# Reshaping a nanobody against an archaeal RNA methylase protein

The starting design was a 118-residue nanobody that sat with its CDR3 loop between the helices and a strand edge of its target, the ribosomal RNA adenine methylase transferase N-terminal domain-containing protein from Nitrososphaerota. All structures and binding effects described here were computed, not measured.

Target sequence: MLVDRRVLGKIIKAASIGKNETVLEAGTGQGILTEELCKAAKSVISYEVDTKLFGQAQERLQFQNLKLVNTDLFRTRNERFDIFVSNLPYSRSRDAFEWLAMQKFDRAIVMVQEEFADKLAAKPGDKNYRAISALASSCFVIEKLFKVGRESFEPQPKIESVVARVIAINAVAKETIMMLNLLFSKRNKKATTVASKAGLKADFGTKRIDQLLPADLIKMAESISDVHSIR

Starting nanobody: QVQLQESGGGLVQAGGSLRLSCAASGTISGIRQMGWYRQAPGKEREFVATILLGGSAYYADSVKGRFTISRDNAKNTVYLQMNSLKPEDTAVYYCAVRDYSSPFVSYWGQGTQVTVSS

A model of the two together, with the target as the first chain:
């Protein structure tokens, strides 16, 4: 749980919220960040999956511009927003980035562990190069803003965190993300062989799936999805 | 290492135009994306525009229709044509570059000042 008010202040400043902008918050939690968002934005939509936390937040947070929603945001597709802010357990970072890859938005302010940021930055051939690495490289431009020390949390995590600004430059269909994840389940296989078995005519030489450029992986995933979606 | 050198900033009256340039040098073989950010005094740095190696360009809403980003891959140079300039466009403009596989901005220029007088 982020407890450092200096960090909360930096997050709000980094979001650069305008009075005509709608903010979508993933993870209401105790509502500390939610309150600050409501003071700055035109409107705030905040999602909390935990029914107990949702009920507590609903009783405490009395803002006319606030909509609280008791469901998993990443199972929805119908929200319109300008700014995304996450306040989630680090285990949800992949879900957040996959969901954002399907959305249209102006900017996102996210906090992730440094290990997850390293995974997003991983290059073809790296041991931590994964589907999320290829997806993020294809869909986003990310600016690291500042690090957050472990002492800013209660309980303290083992690893430091980074706050980043995310700009969307592309959006992909859910089917493309699912196929990309399936391709990486075969990360050590020759990419040409995987493509051939999926009915796609492509030649990647001797490269394994985990050696392909992000753009090639997205194109491959889209091509396979198109071939199979017709049937 | 990649070095970025911006040029083309200056003082211009509202409604005027400027063209910014940013030349990349050094170990540039992996550059996929070049772009521009800006920072006004007392404000957070904000995204302006970016262009991919293949020519696809993306703009912040505040500059759409007024600014055009382009690149010359042979010279490893990105350009920002800024038309219909407004006083709120006053800022230091930074060139930004990321490599072929990472979503993160990897290198920043030193910045060039643009001042738009009313």
């Amino acid at each position: 749980m982020l407890v450092d008010r200096r960090v909360l202040g930096k997050i709000i400043k980094a979001a650069s919220i305008g009075k005509n902008e709608t903010v979508l918050e993933a993870g209401t939690g105790q509502g500390i960040l939610t309150e600050e968002l409501c003071k700055a934005a035109k409107s705030v939509i905040s999602y909390e999956v935990d029914t107990k936390l949702f009920g507590q937040a609903q009783e405490r947070l009395q803002f006319q511009n606030l909509k609280l929603v008791n469901t998993d945001l990443f199972r929805t597709r119908n929200e319109r927003f300008d700014i995304f802010v996450s306040n989630l357990p680090y285990s949800r970072s992949r879900d957040a980035f996959e969901w954002l890859a399907m959305q249209k938005f102006d900017r996102a302010i996210v906090m992730v562990q440094e290990e997850f940021a390293d995974k997003l930055a991983a290059k073809p051939g790296d041991k931590n190069y994964r589907a999320i690495s290829a997806l993020a490289s294809s869909c986003f431009v990310i600016e690291k803003l500042f690090k957050v020390g472990r002492e800013s949390f209660e309980p303290q995590p083992k690893i430091e965190s980074v706050v980043a600004r995310v700009i969307a430059i592309n959006a992909v269909a859910k089917e493309t993300i699912m196929m990309l994840n399936l391709l990486f389940s075969k990360r050590n296989k020759k990419a040409t062989t995987v493509a051939s078995k999926a009915g796609l005519k492509a030649d990647f030489g001797t490269k394994r799936i985990d050696q392909l450029l992000p753009a090639d992986l997205i194109k491959m995933a889209e091509s396979i999805s198109d071939v199979h979606s017709i049937r | 290492q990649v070095q970025l050198q911006e040029s083309g900033g200056g003082l211009v009256q509202a409604g005027g135009s400027l063209r910014l340039s940013c030349a990349a040098s050094g170990t540039i073989s992996g550059i996929r994306q070049m772009g521009w950010y800006r920072q006004a005094p007392g404000k957070e740095r904000e995204f302006v525009a970016t262009i991919l190696l293949g020519g696809s360009a993306y703009y912040a809403d505040s500059v759409k229709g007024r600014f055009t980003i382009s690149r010359d891959n042979a010279k490893n140079t990105v350009y920002l044509q800024m038309n219909s300039l407004k006083p709120e466009d006053t800022a230091v403009y930074y060139c930004a570059v990321r490599d072929y596989s990472s979503p993160f901005v990897s290198y920043w220029g030193q910045g060039t000042q643009v001042t738009v007088s009313s």

Numbering is sequential along each chain and follows no antibody scheme.

In CDR3, Pro103 rested against target Leu120, Ala136, Ser137 and Ile142, while Phe104 covered target Ala117, Leu120, Ala121, Ile142 and Lys144. The backbones of binder Pro103 and Val105 hydrogen-bonded to that of target Ile142. The framework also took part, with Glu44 and Arg45 forming salt bridges to target Lys13 and Glu143, respectively, and Phe47 leaning on target Ile167.

Each design was made from, and compared with, the best one up to that point, called the parent.

## CDR3 between the helices and the strand edge

The first design, Arg32Val/Pro103Gly, sent computed binding down. Binder position 32 had no lasting target contact with either side chain. Gly103, however, only grazed target Ala121, giving up the proline's packing and its hydrogen bond to target Ile142. Other links went too, including the salt bridge from binder Asp99 to target Lys123. Proline restrains a backbone and glycine frees it, so the loop probably lost shape as well as nonpolar surface.

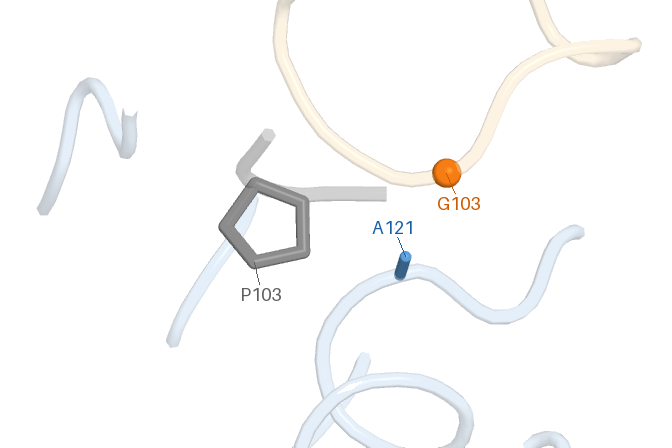
Pro103Gly near target Ala121, with the parent laid onto the new pose, the old side chain in gray, the new one in orange and the target residue in blue. Here and below, any dashes link polar atoms that lie close in one sampled model; a bond that most other predictions lack is treated as absent in the text.

With Pro103Trp/Phe104Trp, computed binding went down sharply. No reliable pose emerged, so there were no new contacts to read. Both original residues had fitted against target Leu120 and Ile142, and adjacent indole rings were probably too bulky for that space.

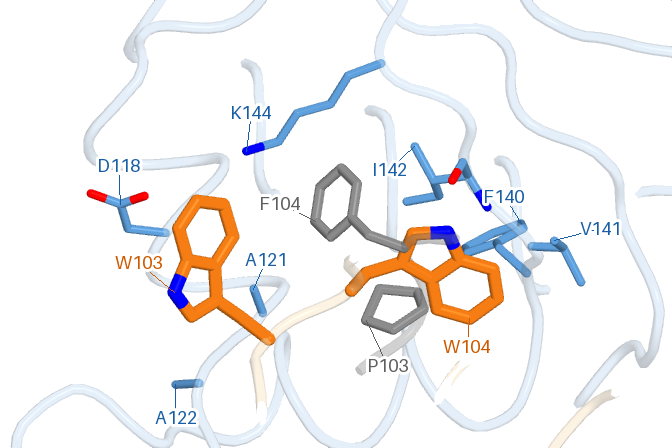
Pro103Trp/Phe104Trp laid onto the parent's pose, near target Ala121, Phe140, Ile142 and Lys144.

Arg32Asn/Pro103Asn also took computed binding far down, and the nanobody could not be placed with confidence. Since binder Arg32 had no steady partner, position 103 was the likelier cause. Asparagine would bring a polar amide into a largely nonpolar site while removing the proline's rigidity.

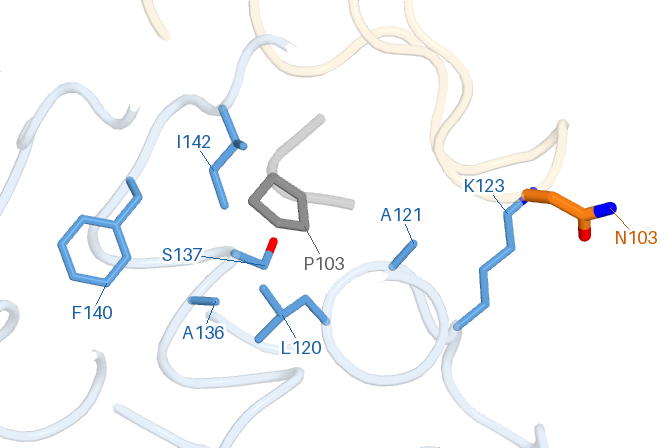
Pro103Asn on the parent's pose, among target Leu120, Ala136, Ser137 and Ile142.

Computed binding dropped steeply for Gln33Ile/Thr50Phe/Ser101Asn/Val105Ala. Binder Ser101 had lain against target Lys123 and Pro214 and made a backbone hydrogen bond to target Ser137, whereas asparagine only brushed them. Binder Ala105 did not keep the bond to target Ile142, and position 33 stayed marginal. Binder Phe50 gained packing on target Val141 and Ile167, but the loosened CDR3 may have outweighed it.

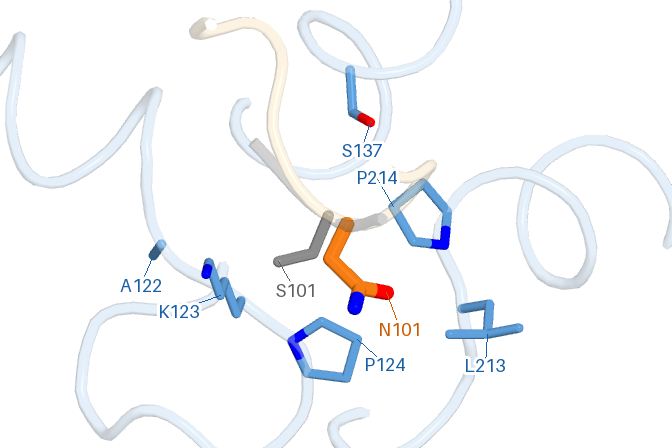
Ser101Asn beside target Lys123, Ser137, Leu213 and Pro214.

Next came Arg32Leu/Pro103Arg, and computed binding went a long way down. The prediction gave no dependable placement. A long, charged arginine seemed poorly suited to the compact site beside target Leu120 and Ala136, where it would have to shed water without an obvious acidic partner.

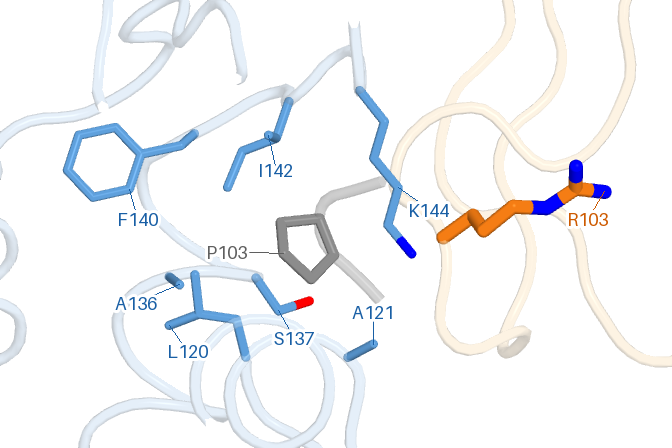
Pro103Arg overlaid on the parent's pose, with target Leu120, Ala136, Ile142 and Lys144.

Tyr58Thr/Asp99Ser/Phe104Tyr/Val105Leu brought a large fall in computed binding and left the pose uncertain. The design removed the binder's ring against target Ile169 and its charge opposite target Lys123. It also added a hydroxyl at binder position 104, in mostly nonpolar surroundings, and enlarged residue 105 at the strand edge. Any of these could have contributed.

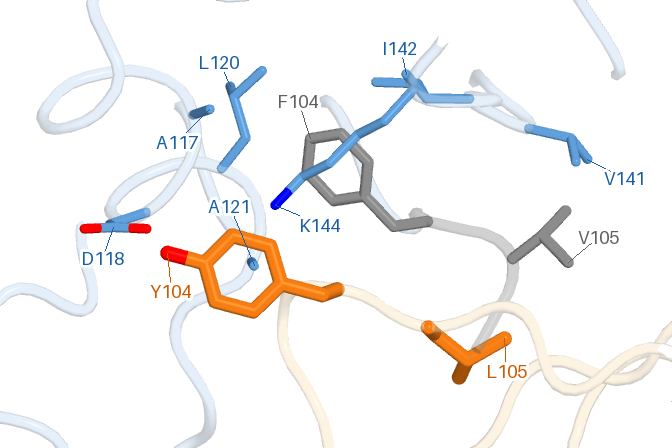
Phe104Tyr/Val105Leu laid onto the parent's pose, near target Ala117, Leu120, Val141 and Ile142.

## CDR2 and the surface around target Val141 and Ile169

For Leu52Ile/Gly54Asp, computed binding went up, and this design replaced the starting one as the parent. Binder residue 52 only skimmed target Ile169 before and after, and residue 54 had no steady contact in either form. The contacts did not explain the gain.

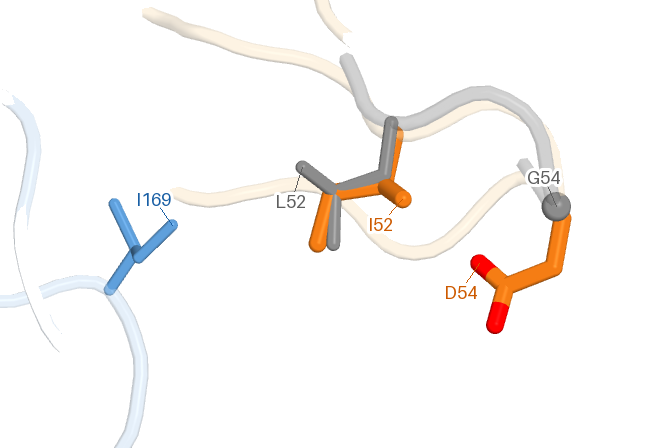
Leu52Ile/Gly54Asp shown with target Ile169.

Ile28Thr/Ile52Leu/Leu53Val/Arg98Phe moved computed binding up again and became the parent, keeping Asp54 while restoring Leu52. Binder Arg98 had hydrogen-bonded to the backbone of target Ser137 and Phe140, whereas phenylalanine lay against target Val141. Binder Phe47 now reached that valine too, and binder Arg32 met target Leu213. Binder Tyr100 shifted from target Leu213 to Lys123, which binder Ser101 no longer covered.

Burying a nonpolar valine may have been worth more than hydrogen bonds that compete with water. Position 98 was the only replaced site in steady contact, which made it a plausible source of the gain, though no design isolated it.

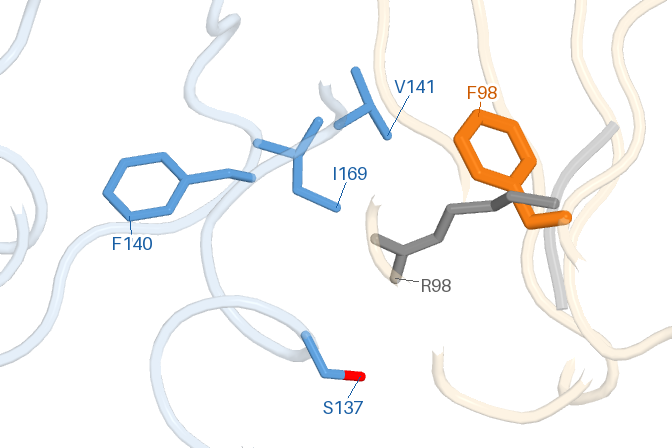
Arg98Phe with target Ser137, Phe140, Val141 and Ile169.

## CDR3 along target Ala121 and Lys123

Computed binding went far down with Tyr100Glu/Pro103Tyr, and no trustworthy pose was found. Glutamate might in principle have paired with target Lys123, but it removed the ring that had rested there. Any benefit could also have been hidden by forcing a large tyrosine into the proline's small site.

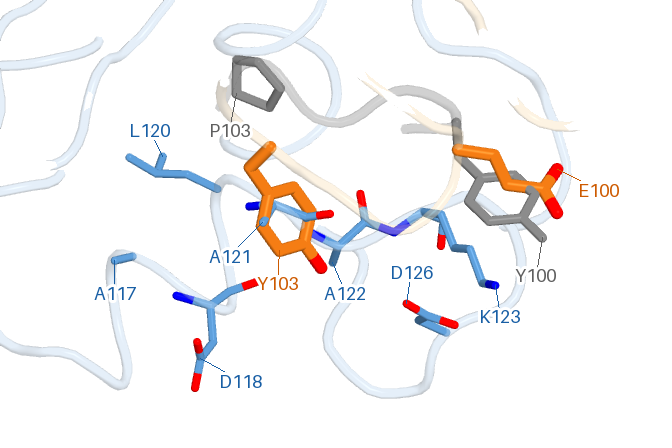
Tyr100Glu/Pro103Tyr on the parent's pose, near target Leu120, Ala121, Lys123 and Asp126.

The design Arg32Lys/Thr50Val/Phe98Ile/Ser102Thr lowered computed binding greatly. Binder Ile98 still touched target Val141, but binder Phe47 lost its hold there, and Val50 remained peripheral. Binder Ser102 had sat against target Ala121, which threonine barely reached. Binder residue 32 exchanged packing on target Leu213 for a hydrogen bond to the backbone of target Ser137.

Around target Lys123, binder Asp99 regained its salt bridge and Ser101 its packing, while Tyr100 lost contact. The added polar links evidently did not compensate, perhaps because close nonpolar fit mattered more here.

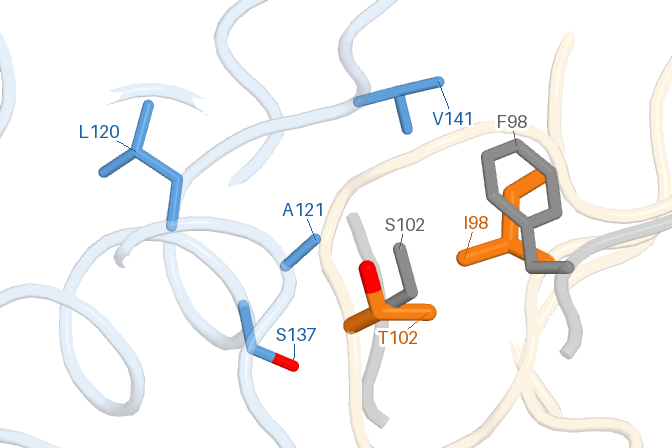
Phe98Ile/Ser102Thr with target Leu120, Ala121, Ser137 and Val141.

After Tyr58Trp/Phe104Leu, computed binding was down by a wide margin, with no convincing placement. Leucine kept binder position 104 nonpolar but probably could not span the patch from target Ala117 to Lys144 as the flat ring had. The larger tryptophan may also have fitted poorly beside target Ile169.

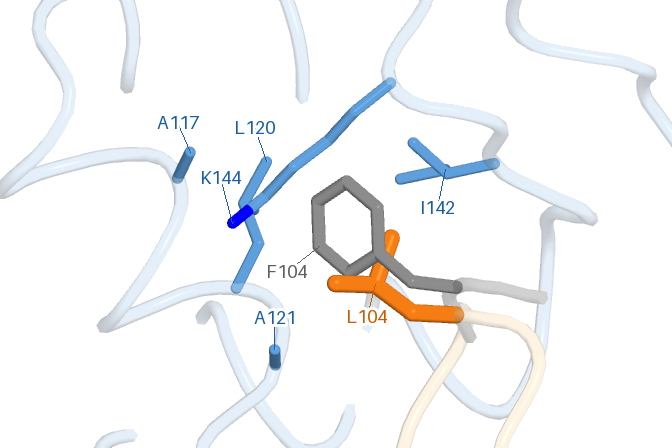
Phe104Leu among target Ala117, Leu120, Ala121, Ile142 and Lys144.

Gln33Phe/Ser102Val drove computed binding steeply down and left the pose unresolved. Like threonine, valine branches close to the backbone, and it may have crowded the loop where binder Ser102 met target Ala121. Alternatively, a ring at binder position 33 may have intruded near target Val141 and Ile169, which glutamine had only grazed.

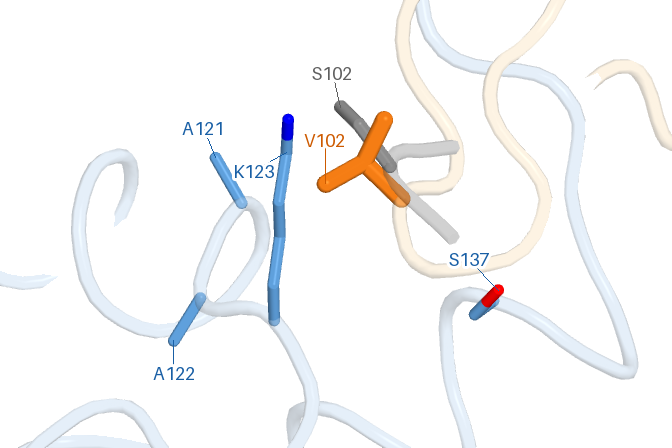
Ser102Val near target Ala121, Ala122, Lys123 and Ser137.

With Ser29Phe/Tyr100Phe, computed binding went up, and both replacements passed into the new parent. Binder Tyr100 had leaned on target Lys123, while phenylalanine reached target Leu213 as well. Binder Arg32 left that leucine, and binder Ser101 left target Pro214. Losing the hydroxyl plausibly let the ring settle between the leucine and the lysine's hydrocarbon stem. Binder residue 29 made no steady contact, although an indirect contribution could not be excluded.

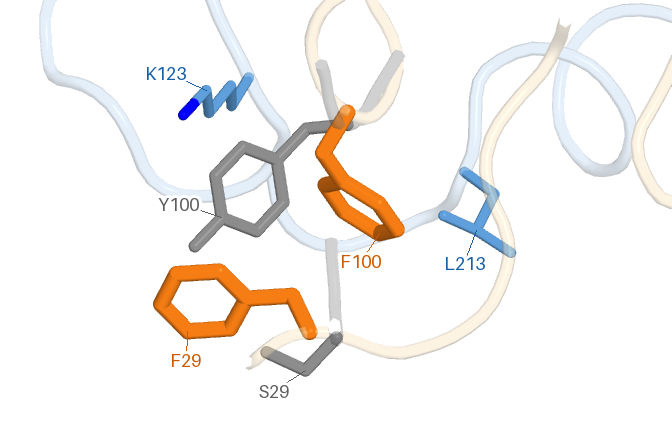
Ser29Phe/Tyr100Phe shown with target Lys123 and Leu213.

## The CDR3 stretch facing target Ile142

Tyr58Phe/Ser101Lys/Phe104Met/Val105Pro pushed computed binding far down, and the complex could not be modelled confidently. Proline lacks a backbone NH, so at binder position 105 it probably disrupted the pairing with target Ile142. The design also put a positive charge near target Lys123 and traded the binder's ring at 104 for a flexible chain. The effect of the milder change at 58 could not be separated from these.

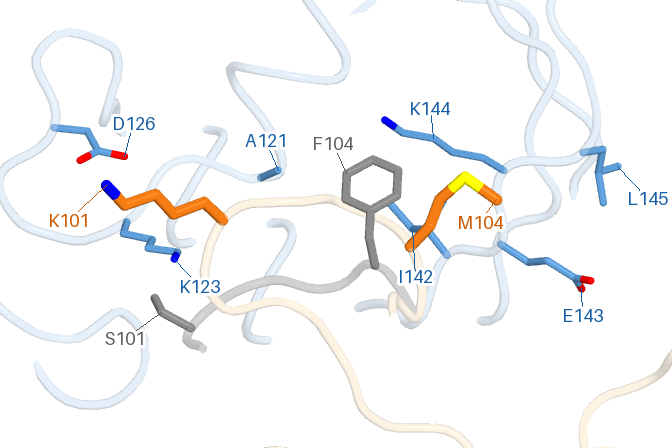
Ser101Lys/Phe104Met laid onto the parent's pose, near target Ala121, Lys123, Ile142 and Lys144.

A large drop in computed binding followed Gln33Phe/Phe100Tyr/Pro103Ala/Val105Ile, again without a reliable pose. Earlier parents had bound with Tyr100 in the predictions, so that reversal seemed an unlikely sole cause. Alanine offered less surface and restraint than proline against target Leu120 and Ile142, and the added bulk at binder positions 33 and 105 may have compounded the loss.

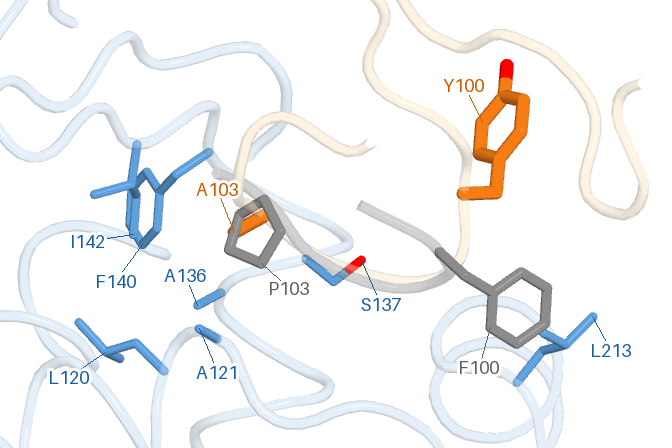
Phe100Tyr/Pro103Ala with target Leu120, Ala136, Ile142 and Leu213.

Under Ser101Thr/Phe104Arg, computed binding went down heavily. The nanobody adopted a different pose, in which its Thr101 and Arg104 made backbone hydrogen bonds to target Arg80 and target Lys104, respectively. A charged arginine was probably unwelcome on the phenylalanine's nonpolar patch, especially beside target Lys144.

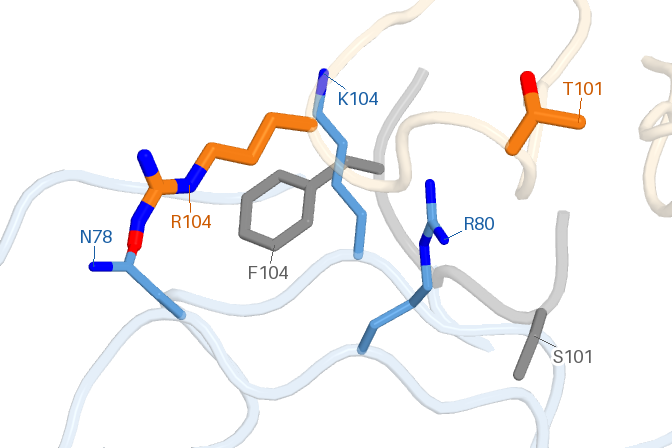
Ser101Thr/Phe104Arg with target Asn78, Arg80 and Lys104, the parent laid onto the new pose.

## The whole interface

The best design overall was the parent produced by Ser29Phe/Tyr100Phe. It differed from the start by Ile28Thr/Ser29Phe/Leu53Val/Gly54Asp/Arg98Phe/Tyr100Phe. Its computed binding was far above the starting design's, and its interface was predicted with confidence.

Final nanobody: QVQLQESGGGLVQAGGSLRLSCAASGTTFGIRQMGWYRQAPGKEREFVATILVDGSAYYADSVKGRFTISRDNAKNTVYLQMNSLKPEDTAVYYCAVFDFSSPFVSYWGQGTQVTVSS

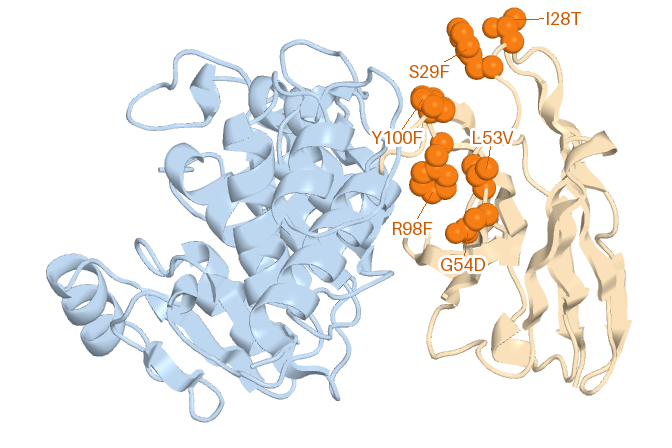
The whole final complex, with the target in pale blue, the binder in pale orange and the side chains that differ from the start as orange spheres.

The predictions favored a binder that kept the core of CDR3: a compact, rigid Pro103 and a plain aromatic Phe104 against target Leu120 and Ile142, Val105 paired with the strand edge, and small serines at 101 and 102. Beside that core, they favored nonpolar rings, with binder Phe98 on target Val141 and binder Phe100 between target Lys123 and Leu213. The binder's Glu44 and Arg45 salt bridges and its Phe47 and Trp108 packing were present at both start and finish but were never tested by replacement. Binder Tyr58 continued to cover target Ile169.

Computed binding went down in every design that altered any of binder positions 101 to 105. Replacements always came in groups, so this says more about the segment than about any single residue. The predictions argued for avoiding extra bulk, charge or flexibility in that stretch, and for seeking closer nonpolar packing along its margins.